A binder for this site on bacterial ribosome-binding factor A faces a mixed chemical problem. Methionines and leucines lie among acidic and basic side chains, across helices, strands and loops, so covering the greasy surface means accommodating the charges around it.

The target sequence is: MNGSIRTEKVAQTIRETLMNVLLRDVSDPRLSEVMVTDVKVSKDLHLARVYYDTRDGAALEEKKQKEIEKGLKSATPFLRRKIGEAMATKFTPDLRFERDTHSGEVAHLMSLMDQISHQDTSTSSEE

The starting binder, a nanobody, is: EVQLVESGGGLVQAGGSLRLSCVASGITISNDWLAWYRQPPGNERDWVATIWGDRLYYADSVKGRFTVSRDNAKNTLYLQMNSLEPEDTATYYCWDKKRNIWGQGTLVTVSS

In silico complex, binder last:
Amino acid sequence: MNGSIRTEKVAQTIRETLMNVLLRDVSDPRLSEVMVTDVKVSKDLHLARVYYDTRDGAALEEKKQKEIEKGLKSATPFLRRKIGEAMATKFTPDLRFERDTHSGEVAHLMSLMDQISHQDTSTSSEE
Amino acid sequence: EVQLVESGGGLVQAGGSLRLSCVASGITISNDWLAWYRQPPGNERDWVATIWGDRLYYADSVKGRFTVSRDNAKNTLYLQMNSLEPEDTATYYCWDKKRNIWGQGTLVTVSS
């Protein structure tokens, strides 16, 4: 019980720290369109899984995906230092970045459903 | 000349609401990555919310209370702030990520 609450609070701190740092302090052009969507932290607090979205979403090309992965790897020491400062803990979790394809797919499906609804409502009119 | 100009700040009691505006000139902001940041007195500038095309993102501390939106016809970004708390007291800035341009800021003071 307490471990689950602690991991959620740690995950929230990491997510907000990364959002501030990635938006404001990282100039790597490979990361210019990366947005952190969620963070999940292991029970022992040694690993943080950081989920991210991109401008292209589901349409992201494999070559661009690989460049983003390289940028995140290059930025990891800096990001870990900022997280350590924000958490004021004795150690900082390792970061594993994972692309959030589920959120993009749901948003895409919702957009398609909205387009279908608008097409249907425009078919017939009274005089 | 590209400019972002915030307005709508002021003094409000806890539990109240304010709507901030950020008017862009010299650019069209549709589909752009735009964000609201805030700087509490004596602290660093913190991220509040982002609008990116049709995607909306919020800091955990404001989720459910603040809403970011955009009016393309008026070329304006909005931040609707409800259920305001004293810790929301800050200067609020809008930011255009693509051009790295900040507005001048608008002060929000939430009294107890």
């Amino acid at each position: 019980m307490n471990g689950s609450i602690r991991t959620e609070k740690v995950a929230q701190t990491i997510r907000e720290t990364l959002m501030n740092v990635l938006l404001r302090d990282v100039s790597d052009p490979r990361l210019s369109e990366v947005m952190v969507t969620d963070v999940k932290v292991s029970k022992d607090l040694h690993l943080a899984r950081v989920y991210y979205d991109t401008r292209d979403g589901a349409a992201l090309e494999e070559k661009k995906q690989k460049e983003i992965e390289k940028g995140l790897k290059s930025a990891t020491p800096f990001l870990r230092r900022k997280i350590g400062e924000a958490m004021a803990t004795k150690f900082t979790p390792d970061l594993r970045f994972e692309r959030d394809t589920h959120s993009g797919e749901v948003a895409h499906l919702m957009s398609l459903m909205d387009q279908i609804s608008h097409q249907d409502t425009s078919t017939s009119s009274e005089e | 000349e590209v400019q972002l100009v915030e307005s709508g700040g002021g003094l409000v009691q806890a539990g109240g609401s304010l709507r901030l505006s950020c008017v862009a000139s010299g650019i069209t902001i549709s589909n752009d990555w735009l964000a609201w940041y805030r700087q509490p007195p004596g602290n660093e500038r913190d991220w509040v919310a982002t609008i990116w095309g049709d995607r909306l993102y919020y800091a955990d501390s404001v989720k459910g209370r603040f809403t970011v939106s955009r009016d393309n016809a008026k070329n304006t970004l909005y931040l609707q702030m409800n259920s305001l708390e004293p810790e929301d007291t800050a200067t609020y800035y809008c930011w255009d990520k693509k051009r790295n341009i900040w507005g001048q800021g608008t002060l929000v003071t939430v009294s107890s």

Residues are numbered sequentially along each chain, with no antibody numbering scheme. Every structure and binding outcome here is predicted rather than measured. Each step is compared with the reference, the best design so far. At first that is the starting nanobody, which has no reliably modelled pose on the target.

Does Trp52Asn, in the binder's CDR2 loop, leave predicted affinity intact? Yes, it is about the same. The small polar asparagine only grazes the target's Asp53, Thr54 and Arg55, apparently too little to anchor the binder. The reference stays as it is.

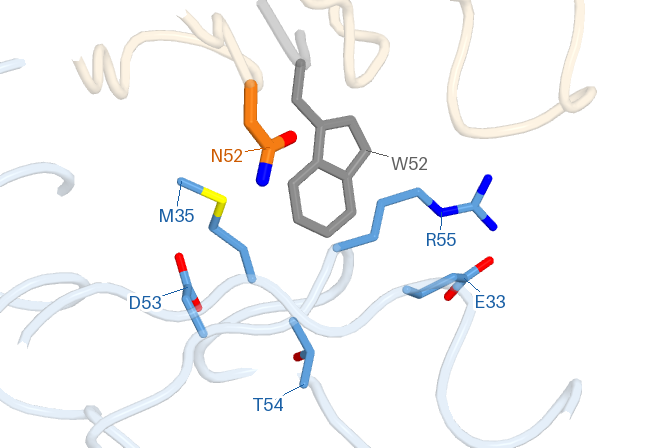
Trp52Asn near target Glu33, Met35, Asp53, Thr54 and Arg55, with the old side chain gray, the new one orange and target residues blue. These views use one predicted model apiece and draw its polar contacts as dashes; the text counts only contacts that most of the models share.

True or false: Thr50Ser, also in CDR2, strengthens predicted binding. False; it gets weaker. Serine lacks threonine's methyl group, but neither design settles into a dependable pose, so contacts cannot explain the decline. Threonine remains.

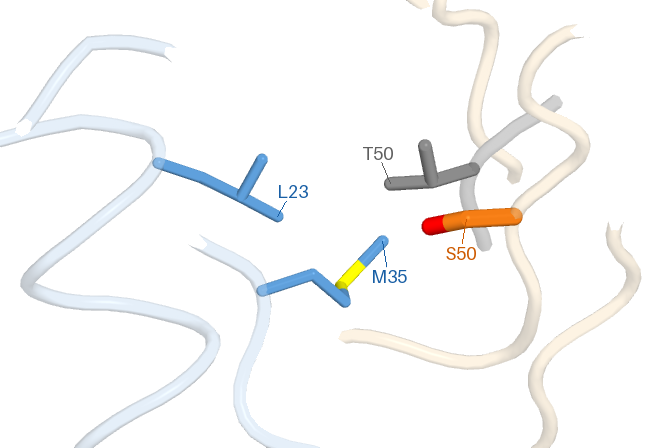
Thr50Ser with target Leu23 and Met35.

How does Thr50Ile stack up against the reference on predicted binding? It comes out ahead. A pose now emerges, with isoleucine resting on the target's Leu23 and Met35. Replacing a hydroxyl with hydrocarbon probably suits these greasy neighbors. This design becomes the reference.

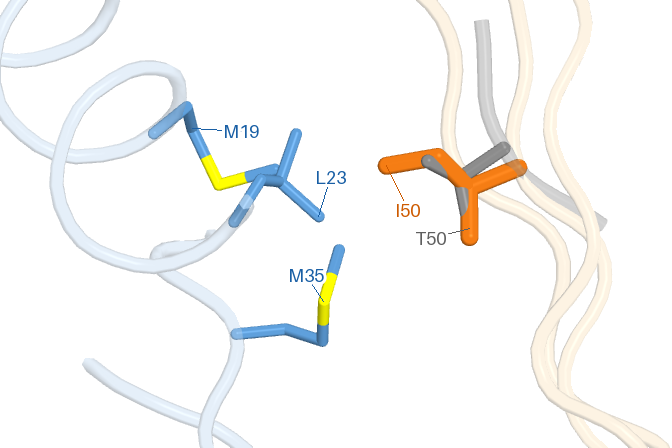
Thr50Ile with target Met19, Leu23 and Met35.

What is the expected outcome of Ile50Leu? Probably unchanged binding. Leucine meets the same target Leu23 and Met35, suggesting that hydrophobic bulk of this size matters more than where the side chain branches. Ile50 is kept.

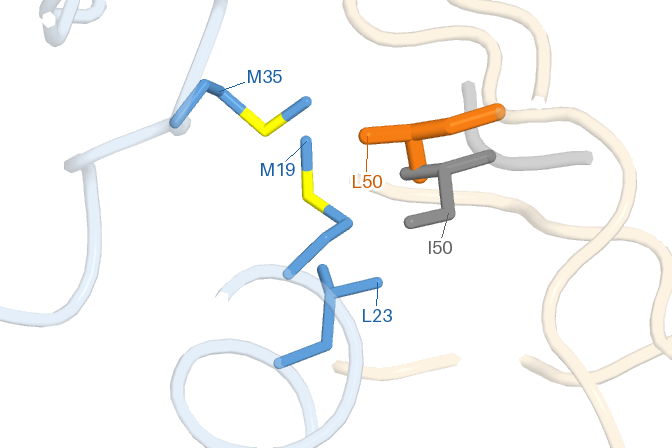
Ile50Leu beside target Met19, Leu23 and Met35.

In which direction do Ile50Phe and Arg55Asn together push predicted binding? Sharply downward. The reference has Ile50 on the hydrophobic patch and a salt bridge from its CDR2 Arg55 to the target's Asp53, while the variant has no trustworthy pose. The ring may be too bulky, the lost charge may matter, or both. Neither substitution is kept.

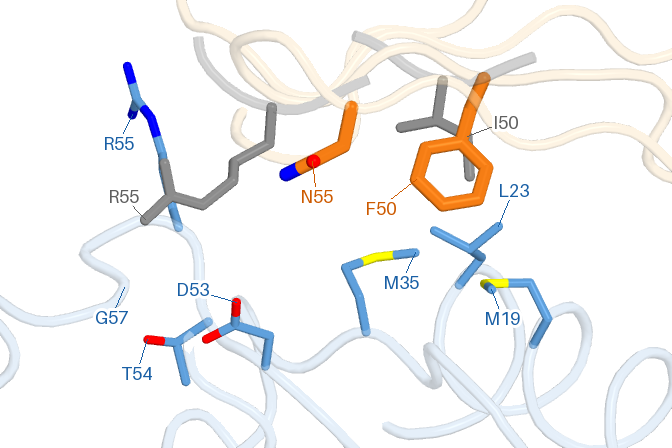
Ile50Phe and Arg55Asn with target residues including Leu23, Met35 and Asp53.

Is Trp33Ile, in CDR1, expected to increase affinity? Yes, a large increase is expected. Tryptophan lies against the target's Leu23, Glu33 and Met35, whereas isoleucine touches only Met35. Elsewhere, the binder's framework gains a hold: Tyr37 hydrogen-bonds to target Asn20, and Trp47 leans on Asn20 and bonds to the backbone of Glu16.

The smaller side chain plausibly lets the nanobody settle against this helix, outweighing two lost contacts, from binder Asn31 to target Arg55 and from Ile50 to Met35. The Ile33 design is the new reference.

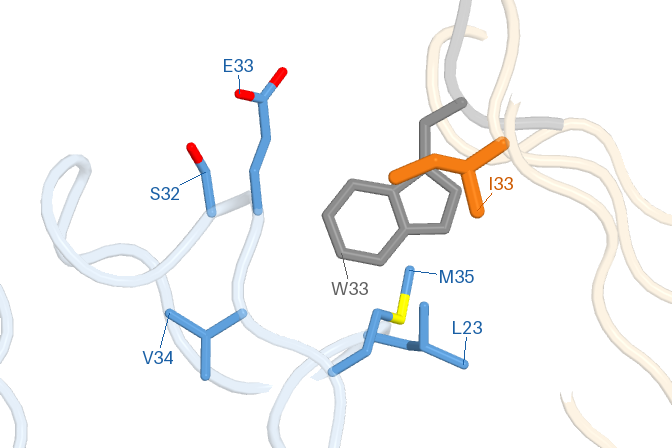
Trp33Ile with target residues including Leu23, Glu33 and Met35.

Do Ile50Thr and Tyr57Arg, both in CDR2, leave predicted affinity intact? No, it drops steeply. Tyrosine covers the target's Met19 and Met35 and hydrogen-bonds to Asp53. Arginine reaches the same methionines and makes a salt bridge to Asp53, but threonine gives up Leu23, and binder Trp47 loses its hold on target Glu16. A new salt bridge evidently does not guarantee a gain, though blame cannot be divided here. Both are discarded.

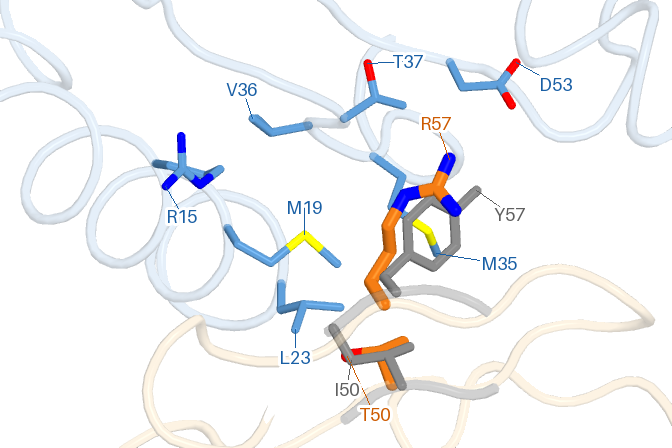
Tyr57Arg and Ile50Thr with target residues including Met19, Leu23, Met35 and Asp53.

True or false: Asn31Lys, in CDR1, strengthens predicted binding. False; it is essentially unchanged. Either side chain merely brushes the target's Arg55, so the added charge probably sits too far out to matter. Asn31 stays.

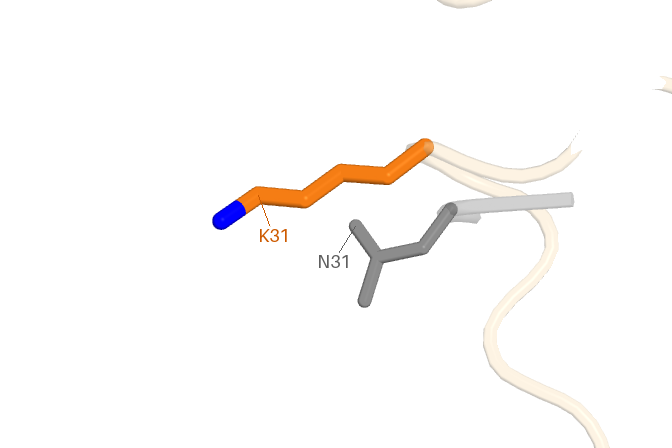
Asn31Lys, with no target residue close enough to be drawn.

How does Tyr57Lys compare with the reference on predicted binding? It falls far behind, and the pose becomes uncertain. Lysine might seem a natural partner for the target's Asp53, but a flexible charged chain is probably a poor replacement for a ring that both covers two methionines and bonds to that aspartate. Tyr57 is retained.

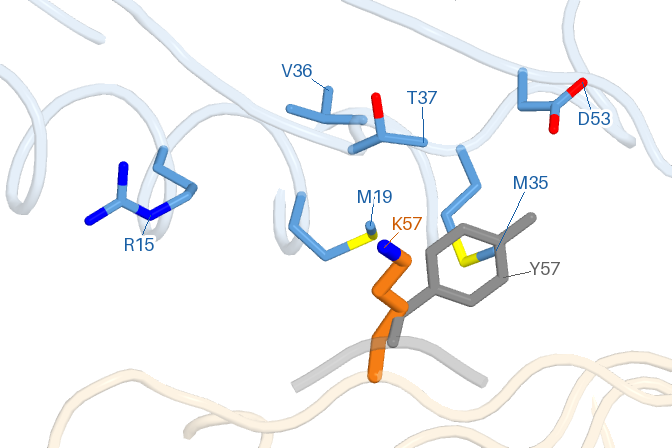
Tyr57Lys with target residues including Met19, Met35 and Asp53.

What is the expected outcome of Tyr57Arg with its CDR2 neighbor Tyr58Asp? Probably much diminished binding. This time arginine leaves the target's methionines and Asp53, bonds to the backbone of Val36 and Thr37, and approaches the like charge of Arg15. Binder position 58 also loses its backbone hydrogen bond to Arg15. Either change could contribute, and neither is carried forward.

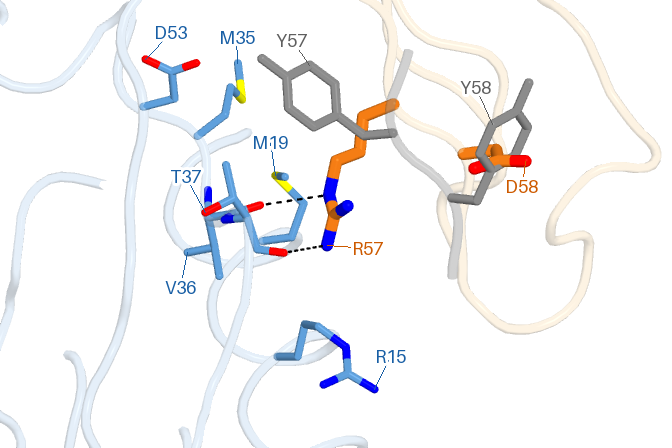
Tyr57Arg and Tyr58Asp with target residues including Arg15, Met19, Val36, Thr37 and Asp53.

Which way does Tyr58Asp, paired with Lys97Tyr in CDR3, push predicted binding? Far downward. Asp58 keeps the backbone bond to the target's Arg15, and Tyr97 preserves lysine's contact with Leu23 while adding packing and a backbone bond at Ser32. These contacts do not account for the loss. Asp58 is common to this step and the previous one, but is never tested alone. The reference is unchanged.

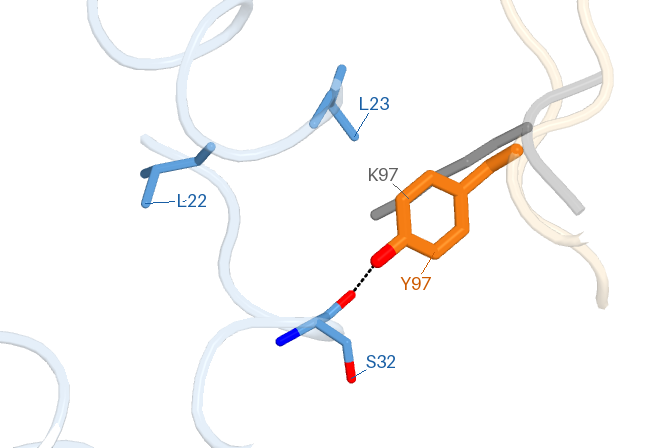
Lys97Tyr with target Leu22, Leu23 and Ser32.

Is Tyr58Asn expected to increase affinity? No; little change is expected. The bond to the target's Arg15 comes from the binder's backbone and survives, so the ring appears dispensable. Binder Lys63 also moves away from the like charge of Arg15, without evident benefit. Tyr58 remains.

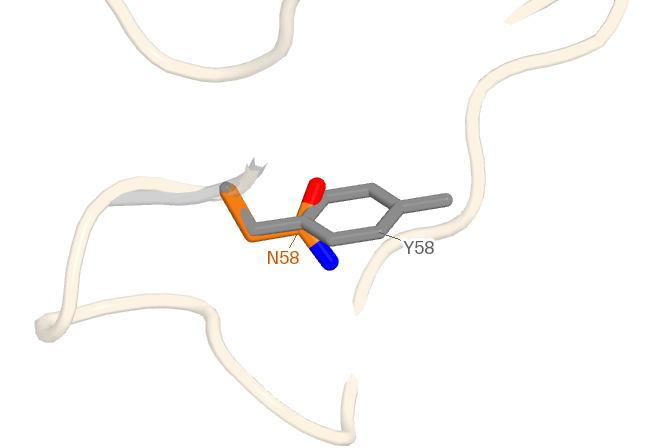
Tyr58Asn, with the old binder laid onto the new pose and no target residue near enough to be drawn.

Do Trp52Asn and Ala59Lys, both in CDR2, leave predicted affinity intact? In fact, it rises greatly. Tryptophan lies against the target's Glu33, Met35, Thr54 and Arg55; asparagine keeps contact with Met35 and Arg55 and hydrogen-bonds to Glu33 and Arg55. Alanine hardly reaches the target, whereas lysine lies along Glu16 and forms a salt bridge with it. Binder Asn31 and Ile50 also regain their earlier contacts.

Both substitutions offer polar partners to charged target residues, which may explain the gain. Trp52Asn alone is neutral in the starting design, but that design lacks a settled pose, so neither can take sole credit here. The pair enters the reference.

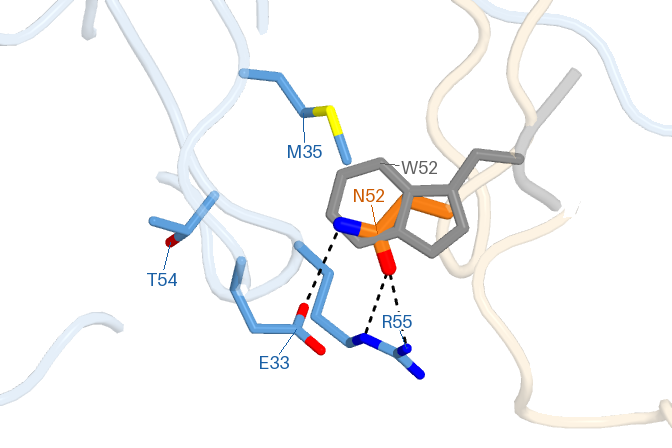
Trp52Asn with target Glu33, Met35, Thr54 and Arg55.

True or false: Trp95Tyr, in CDR3, strengthens predicted binding. False; it stays about level. The smaller ring keeps the target's Arg24 but lets go of Leu23, which binder Tyr37 now touches, perhaps in compensation. Trp95 is kept.

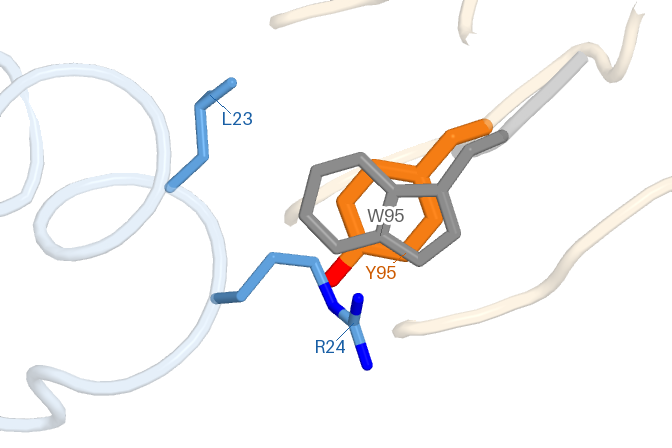
Trp95Tyr with target Leu23 and Arg24.

How does Lys97Gly fare against the reference on predicted binding? It lands behind. In this reference, lysine rests on the target's Leu23 and hydrogen-bonds to the backbone of Ser32. Glycine makes no lasting contact and may also loosen the loop. Lys97 stays.

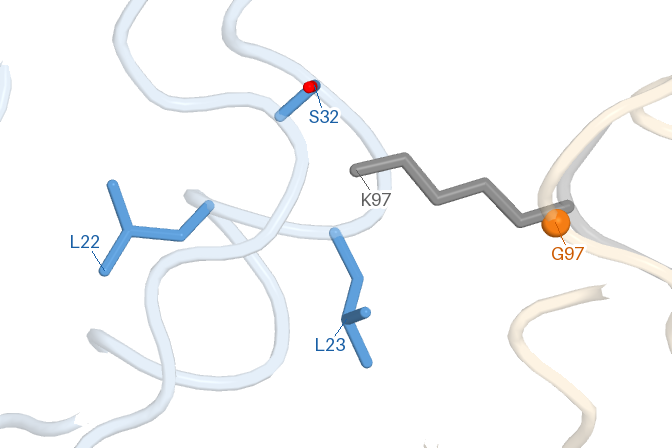
Lys97Gly with target Leu22, Leu23 and Ser32.

What is the expected outcome of Tyr57Met? Probably diminished binding. Methionine still covers the target's Met19 and Met35 and adds Val36, but the hydrogen bond to Asp53 disappears, as does binder Ile33's contact with Met35. Together with the lysine result, this suggests that the position benefits from both tyrosine's ring and its hydroxyl. Tyrosine remains.

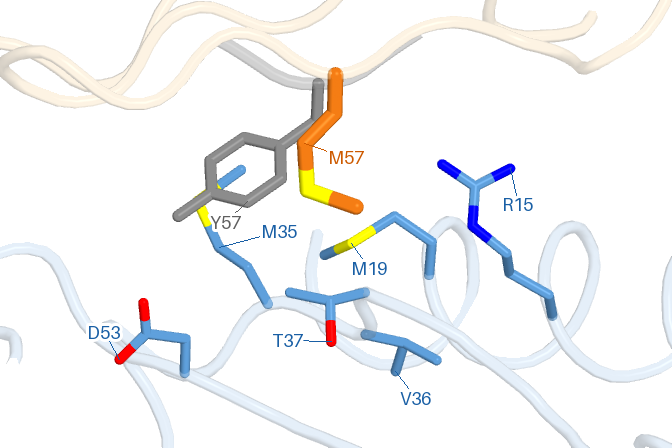
Tyr57Met with target residues including Met19, Met35, Val36 and Asp53.

In which direction do Ile50Met and Arg55Asn move predicted binding? Steeply downward. Methionine preserves isoleucine's contacts with the target's Met19, Leu23 and Met35. Asparagine keeps a bond to the backbone of target Thr54 but loses the salt bridge to Asp53, and binder Tyr37 and Trp47 lose their hydrogen bonds to the helix. The missing bridge is a plausible cause, although Arg55Asn is never tested alone. Neither substitution is adopted.

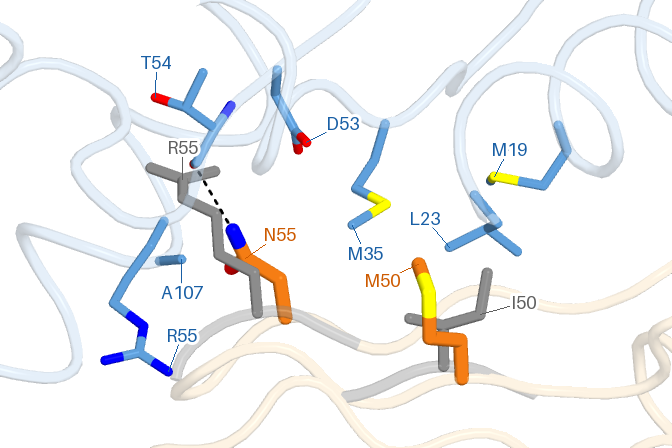
Arg55Asn and Ile50Met with target residues including Met19, Leu23, Met35, Asp53 and Thr54.

The best design overall carries Trp33Ile, Thr50Ile, Trp52Asn and Ala59Lys. It has a confidently modelled interface and is predicted to bind far better than the starting nanobody.

Its sequence is: EVQLVESGGGLVQAGGSLRLSCVASGITISNDILAWYRQPPGNERDWVAIINGDRLYYKDSVKGRFTVSRDNAKNTLYLQMNSLEPEDTATYYCWDKKRNIWGQGTLVTVSS

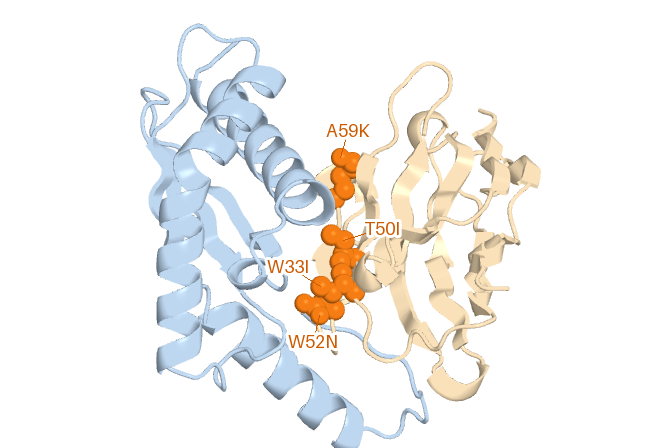
The final complex, with the target pale blue, the binder pale orange and side chains that differ from the start as orange spheres.

For this target, the predictions favor medium-sized aliphatic side chains over the patch formed by Met19, Leu23 and Met35: isoleucine at binder position 33, and isoleucine or leucine at 50. Tyrosine at 57 joins that patch to the target's Asp53, while framework Tyr37 and Trp47 hold the helix at Asn20 and Glu16.

Around this core they favor matched polar partners: binder Arg55 for target Asp53, Lys97 for the Ser32 backbone and, as a pair, Asn52 for Glu33 and Arg55 with Lys59 for Glu16. Binder positions 31, 58 and 95 tolerate lysine, asparagine and tyrosine, respectively. The predictions argue against tryptophan at 33, small polar residues at 50, replacing Tyr57 and stripping the side chain from 97. Asparagine at 55 and aspartate at 58 also warrant caution, though the evidence against them comes only from paired substitutions.